# Mutating a nanobody against an Aliivibrio STAS domain protein

The starting design is a nanobody that lays its three binding loops, the CDRs, against a STAS domain-containing protein from Aliivibrio. All structures and binding effects described here are computed, not measured.

Target: MPVMDLCEAKADEIQFNGALDRETVPNIWNKLTKWKPNTTQVKVDLAHVNRIDSAGLVLLLHLIEHAKSKNCHIMLTFVPNQLITLIELSNVESLFADHLNNAKVE

Starting nanobody: QVQLVESGGGLVQAGGSLRLSCVVSGSIKYLNTMGWYRQAPGKQRELVAAIDASGDTKYVDSVKGRFTISKDNAKKTVYLQMNSLKPEDTADYFCNLQVIGDRIKAVWGQGTQVTVSS

Folding the sequences together gives this model.
């Protein structure tokens, strides 16, 4: 049986598994440039991401822009705390704000 | 300033149940992923359960079927129902919350101790 890929792309969901870092991002991105969404919104499930660095942050920004060019809005789900920290430290909250699955309180 | 207050920990015999609560206080507009983590002495903190804003849940395999994470957005509260407790569940349990206001940040509680005796 094939080993589960670092990136599994479906019609309405993309799942990342393992590391999103300098070592893994080039191969993942090469796969994602060939991915074509067939819906106007796709969930990106990050629950199984165990490591993310600045290369991973950039990958997600590129994915957001890639989907937008195809009239598809990315929603990030189960965002790891490491990514929250990277977004905060890089001052890019505005680039992610519309892509986080949020629940209003008040 | 956002604060998290956990409660519900304590000493319980194996097979017993506890319900942890995590109440969020402070001025916040949106909540994102919420979770419970645990840390046994000498070990790294590990994810136990997470719930996203839509209500979808994830669990570590060792607690599936025994623990249930839930939330009440109106009360700004996240719960962890822990059933069929085992001695290996003994740990400090921490609530973690991703909050969105002027800035995005992850906030941690101070923890609540769960001790499961055999």
């Amino acid at each position: 049986m094939p080993v589960m890929d670092l990136c599994e792309a479906k019609a309405d969901e993309i799942q990342f598994n393992g590391a999103l870092d300098r070592e893994t991002v080039p191969n993942i991105w090469n796969k994602l440039t060939k991915w074509k969404p067939n819906t106007t919104q796709v969930k990106v499930d990050l629950a199984h991401v165990n490591r993310i660095d600045s290369a991973g942050l950039v990958l997600l920004l590129h994915l957001i822009e890639h989907a937008k060019s195809k009239n598809c809005h990315i929603m990030l789900t189960f965002v790891p705390n490491q990514l929250i920290t990277l977004i905060e430290l890089s001052n890019v909250e505005s680039l992610f704000a519309d892509h986080l699955n949020n629940a209003k309180v008040e | 300033q956002v604060q998290l207050v956990e409660s519900g920990g304590g000493l319980v015999q194996a097979g017993g149940s506890l319900r942890l609560s995590c109440v969020v206080s402070g001025s916040i507009k949106y909540l994102n992923t919420m979770g419970w983590y645990r840390q046994a002495p000498g070990k790294q903190r590990e994810l136990v359960a997470a719930i996203d804003a839509s209500g979808d849940t994830k669990y570590v395999d060792s607690v599936k079927g025994r623990f249930t994470i839930s939330k009440d957005n109106a009360k700004k509260t996240v719960y962890l129902q822990m059933n069929s407790l085992k001695p290996e569940d003994t740990a400090d349990y921490f609530c973690n919350l991703q909050v969105i206001g002027d800035r995005i940040k992850a906030v941690w509680g101070q923890g609540t101790q769960v001790t499961v005796s055999s």

Numbering runs sequentially along each chain rather than following an antibody scheme. CDR1 pairs backbone to backbone with the target's strand at Ala103 and Val105. CDR2 gathers around target Phe78, and CDR3 meets the helical residues Asn81, Ile84, Glu88 and Glu93. Each mutant of the nanobody is built on the running best and compared with it.

## Ala50Tyr/Ala53Ser

Problem: Is Ala50Tyr/Ala53Ser a predicted gain, loss or wash?

Solution: A loss. In CDR2, Tyr50 rests on target Phe78 as alanine did, and Ser53 adds hydrogen bonds to target Asn101 and the Asn102 backbone. Binder Asp56, however, leaves Phe78. The tyrosine may crowd that ring, though neither mutation is tested alone. The starting design remains the running best.

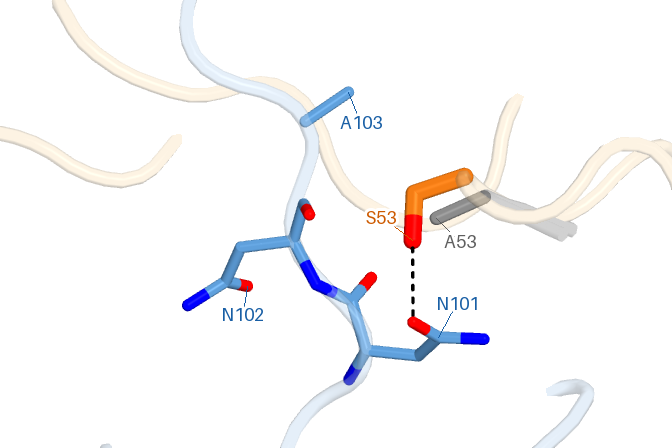
Ala53Ser beside target Asn101, Asn102 and Ala103, with the old side chain gray, the new one orange and the target's residues blue. Here and below, any dashes link polar atoms that lie close in one sampled model; only those that persist from model to model count as bonds in the text.

## Lys29Ile/Lys58His

Problem: What affinity change is expected for Lys29Ile/Lys58His?

Solution: An increase. CDR1 position 29 keeps its backbone bond to target Val105. In CDR2, His58 gives up lysine's salt bridge to target Asp45 but adds His48 to its packing against Ala47 and Phe78. Binder framework residue Tyr37 gains a hydrogen bond to target Asn81. A ring may suit this patch better than a flexible charge, but the credit belongs to the pair, which is carried forward.

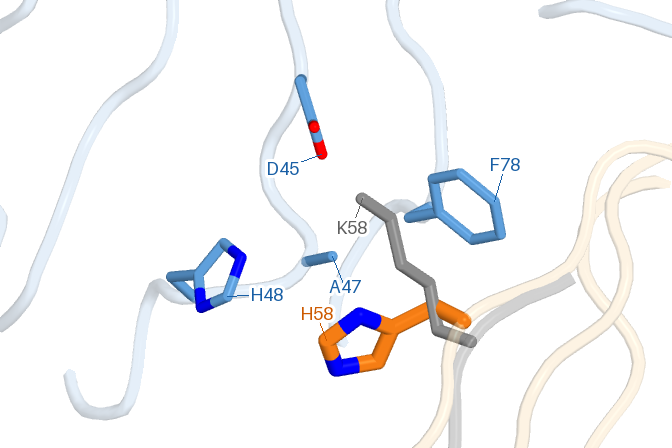
Lys58His with target Asp45, Ala47, His48 and Phe78.

## Ile29Asp

Problem: What happens to predicted affinity when Ile29Asp is introduced?

Solution: It holds steady. Aspartate makes the same backbone bond to target Val105, which probably explains why the side chain matters little. Ile29 stays.

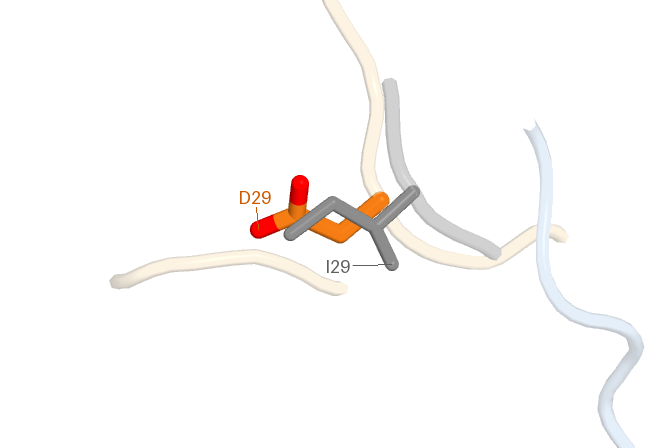
Ile29Asp, with no target residue near enough to draw.

## Arg103Lys/Ile104Lys

Problem: Can Arg103Lys/Ile104Lys be made without losing predicted binding?

Solution: No, it drops sharply. In CDR3, Arg103 had bonded to the target's Glu88 backbone and formed a salt bridge with Glu93, while Ile104 lay against Ile84 and Glu93. The mutant cannot be placed reliably, so its contacts are unknown. Burying a charge beside hydrophobic Ile84 is a plausible cost. The pair is dropped.

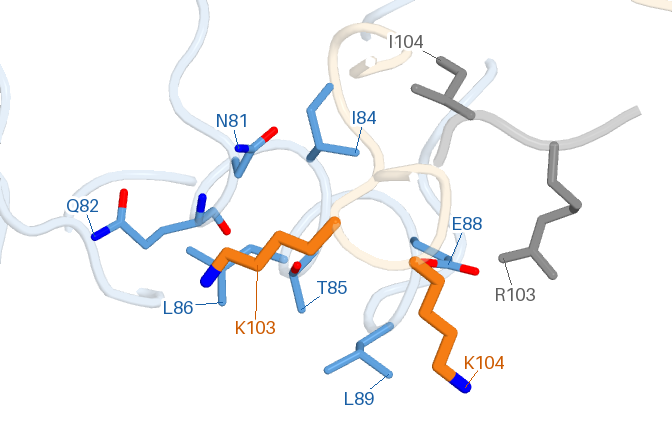
Arg103Lys/Ile104Lys laid onto the earlier design's pose, near target Asn81, Ile84, Thr85 and Glu88.

## Thr33Gln/Asp52Thr

Problem: Is modelled binding preserved, improved or reduced following Thr33Gln/Asp52Thr?

Solution: Improved. In CDR1, Gln33 keeps threonine's packing on target Phe78 and its bond to the Val79 backbone, and also reaches the Phe78 backbone. In CDR2, Thr52 replaces a charge against that ring with a neutral group. Either could help, despite lost contacts from binder Ala53 to target Asn101 and binder His58 to target His48. Both are carried forward.

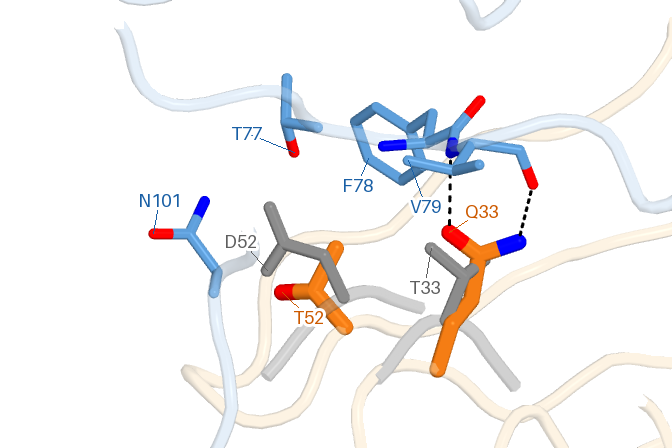
Thr33Gln/Asp52Thr around target Thr77, Phe78, Val79 and Asn101.

## Tyr30Phe/His58Ser

Problem: Does Tyr30Phe/His58Ser come out as a predicted gain, loss or wash?

Solution: A loss. In CDR1, Phe30 covers target Asn102, Ala103 and Lys104 just as tyrosine did. Ser58 retains target Phe78 but loses Ala47, and binder Ile28 slips off target Val105. Shrinking residue 58 looks the likelier cause, and neither mutation is kept.

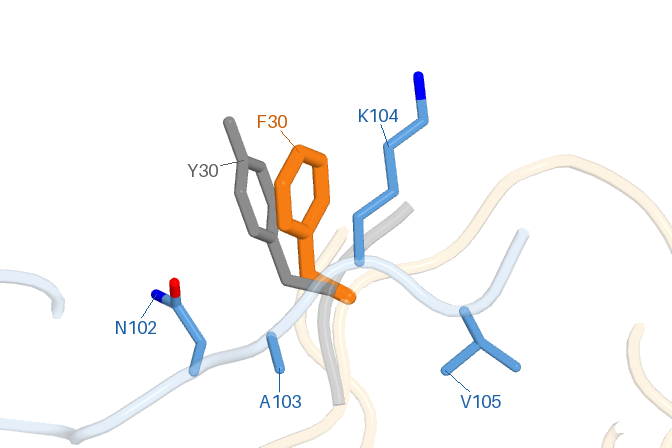
Tyr30Phe along target Asn102, Ala103, Lys104 and Val105.

## Ile104Gln

Problem: How is affinity expected to change with Ile104Gln?

Solution: It decreases greatly. Isoleucine touched target Ile84, Glu93 and Leu100, whereas glutamine keeps only Glu93. Binder Arg103 also loses its holds on target Glu88 and Glu93. A polar amide apparently fits this hydrophobic patch poorly and unsettles its neighbour. Ile104 stays.

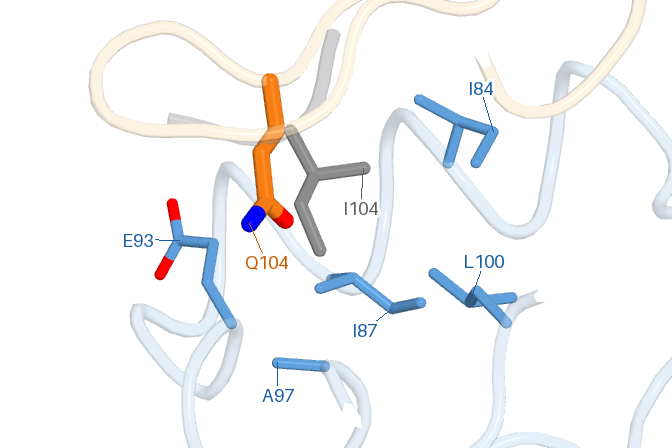
Ile104Gln among target Ile84, Ile87, Glu93 and Leu100.

## Asn32Ile

Problem: What does Asn32Ile do to predicted affinity?

Solution: Affinity rises. This CDR1 residue surrenders a hydrogen bond to the target's Asn101 backbone and only grazes Ile84, Leu100, Asn101 and Asn102. Binder Tyr30 loses target Ala103, and binder Ile100 loses target Leu100. The contacts do not explain the gain, although isoleucine may suit the partly hydrophobic surroundings. Ile32 is carried forward.

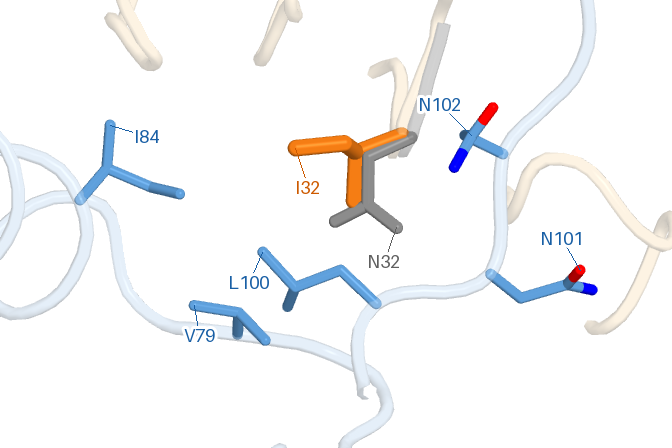
Asn32Ile near target Val79, Ile84, Leu100, Asn101 and Asn102.

## Ile104Ser

Problem: Can Ile104Ser be made without sacrificing predicted binding?

Solution: No, it falls steeply. Ser104 hydrogen-bonds to target Glu93 and the Ile84 and Glu88 backbones, and binder Ser54 gains a bond to target Asn101. Yet the packing on Ile84 disappears, along with binder Arg103's links to target Glu88, Asn91 and Glu93. New polar bonds seem a poor substitute for hydrophobic bulk here, so Ile104 stays.

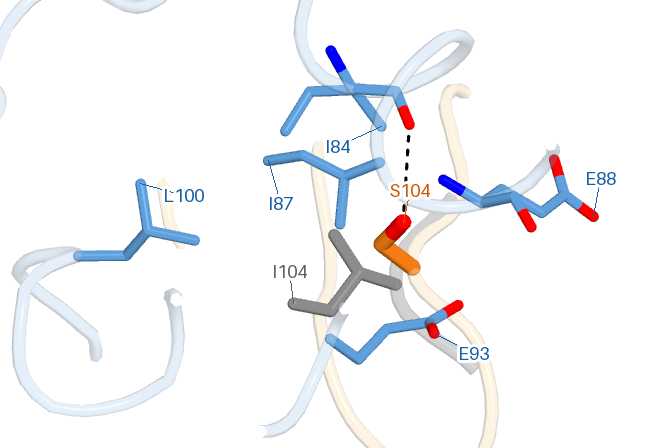
Ile104Ser facing target Ile84, Ile87, Glu88, Glu93 and Leu100.

## Leu31Phe/Asp56Glu

Problem: Does Leu31Phe/Asp56Glu preserve, improve or reduce modelled binding?

Solution: It preserves it. In CDR1, Phe31 keeps the backbone bond to target Ala103 and adds packing on Ala103 and Val105. In CDR2, Glu56 stays on target Phe78 and gains a salt bridge to Lys43. The extra contacts bring no clear benefit, and the running best stands.

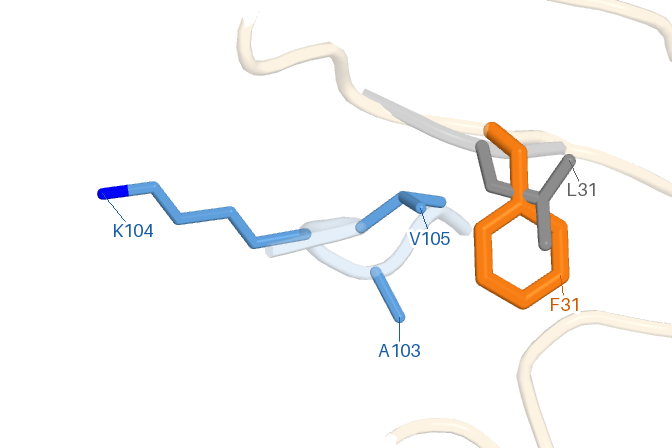
Leu31Phe beside target Ala103, Lys104 and Val105.

## Ile32Pro

Problem: Is Ile32Pro a gain, loss or wash in the prediction?

Solution: A large loss. Proline presses on target Asn102 and Ala103, but binder Ile29 and Leu31 lose their backbone bonds to target Val105 and Ala103. Its rigid ring probably bends CDR1 out of the strand pairing. Ile32 stays.

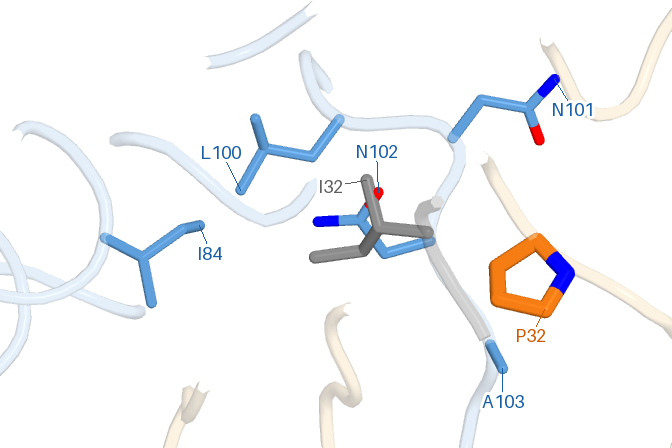
Ile32Pro near target Leu100, Asn101, Asn102 and Ala103.

## Asp56Glu

Problem: What affinity change is expected from Asp56Glu alone?

Solution: None to speak of. The longer side chain again reaches target Lys43 while touching Phe78. Water may compete with this salt bridge, leaving little net benefit. Asp56 stays.

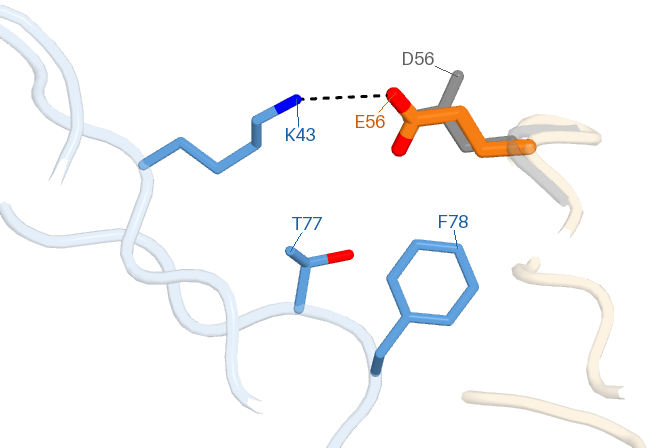
Asp56Glu with target Lys43, Thr77 and Phe78.

## Lys105Arg

Problem: What happens to computed affinity with Lys105Arg?

Solution: It holds steady. Both side chains at this CDR3 position are positive and merely brush target Ile84 and Glu88, so little seems at stake. Lys105 stays.

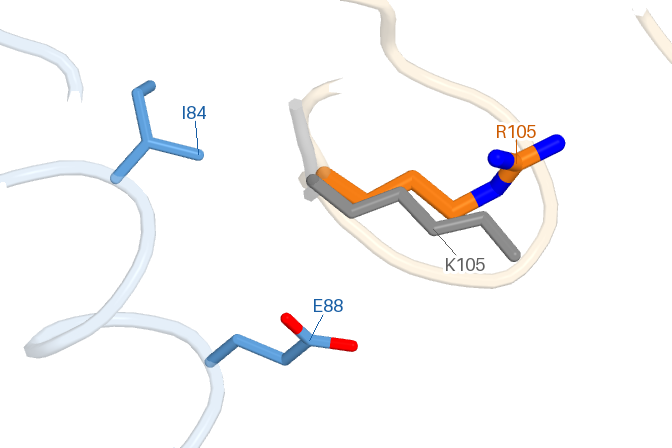
Lys105Arg near target Ile84 and Glu88.

## Ile29Phe/Asp56Leu

Problem: Can Ile29Phe/Asp56Leu be made without giving up predicted binding?

Solution: Yes, it should stay level. Phe29 adds packing on target Val105 to the existing backbone bond, and Leu56 touches target Phe78 as aspartate did. Both positions appear permissive. The running best is unchanged.

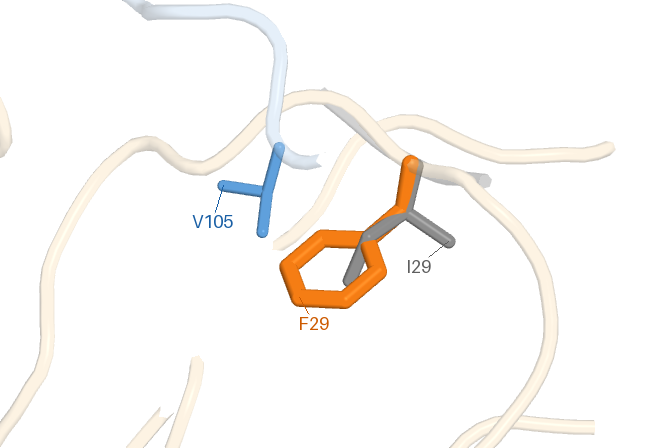
Ile29Phe next to target Val105.

## Tyr30Phe/Thr57Ser

Problem: Is predicted binding preserved, improved or reduced after Tyr30Phe/Thr57Ser?

Solution: Preserved. Phe30 keeps tyrosine's contacts with target Asn102 and Lys104, and CDR2 position 57 only skims target Phe78 either way. This strengthens the suspicion that His58Ser caused the earlier loss. Neither mutation is kept.

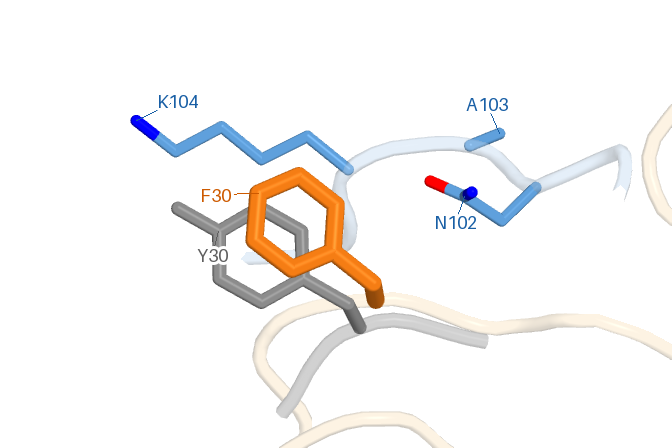
Tyr30Phe against target Asn102, Ala103 and Lys104.

## Tyr30Asn/Arg103Lys

Problem: Is Tyr30Asn/Arg103Lys a computed gain, loss or wash?

Solution: A wash. Asn30 keeps target Asn102 but loses Lys104. Lys103 gives up the bond to the target's Glu88 backbone while retaining the Asn91 bond and Glu93 salt bridge, and binder Ser54 gains a bond to target Asn101. Lysine thus seems adequate at 103, pointing to Ile104Lys as the earlier problem. The running best stands.

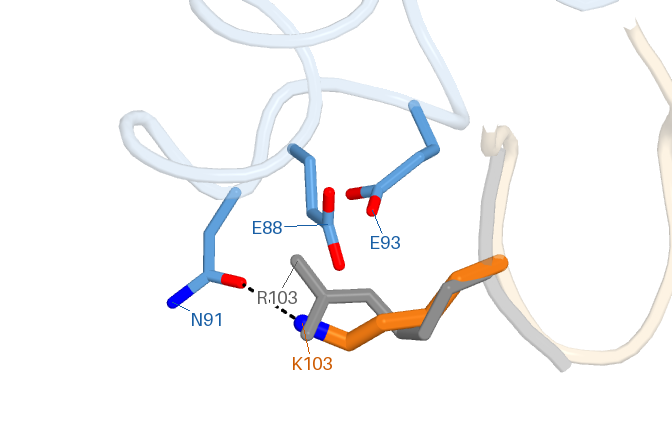
Arg103Lys with target Glu88, Asn91 and Glu93.

## The final design and what the target wants

The best design carries Lys29Ile/Asn32Ile/Thr33Gln/Asp52Thr/Lys58His. It is predicted to bind far better than the start, with a confidently modelled interface.

Final nanobody: QVQLVESGGGLVQAGGSLRLSCVVSGSIIYLIQMGWYRQAPGKQRELVAAITASGDTHYVDSVKGRFTISKDNAKKTVYLQMNSLKPEDTADYFCNLQVIGDRIKAVWGQGTQVTVSS

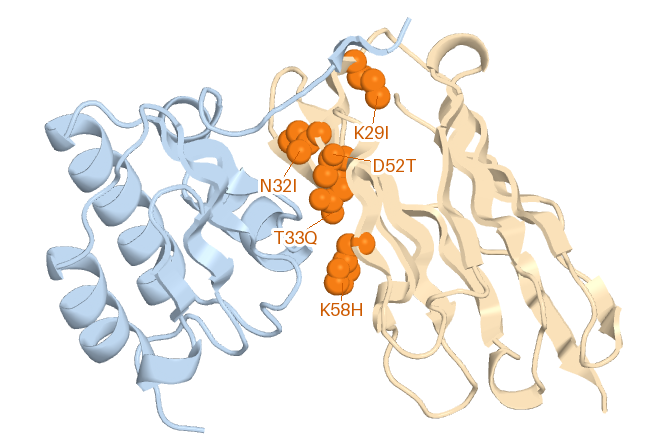
The final complex, with the target pale blue, the binder pale orange and side chains that differ from the start as orange spheres.

The predictions favor a hydrophobic side chain at binder position 104 against target Ile84, beside a positive residue at 103 that reaches target Asn91 and Glu93. They favor an intact backbone pairing from binder 29 and 31 to target Val105 and Ala103, with isoleucine at 32. Around target Phe78, they favor Gln33 together with Thr52, His58, and possibly a small residue at 50. Binder Tyr37, Asn96 and Gln98 supply hydrogen bonds to target Asn81, though none is mutated here.

Binder positions 29, 30, 31, 56, 57 and 105 appear to tolerate the substitutions tried, and extra contacts there bring no clear predicted gain. The changes to avoid are polar or charged residues at 104, proline at 32, and probably serine at 58.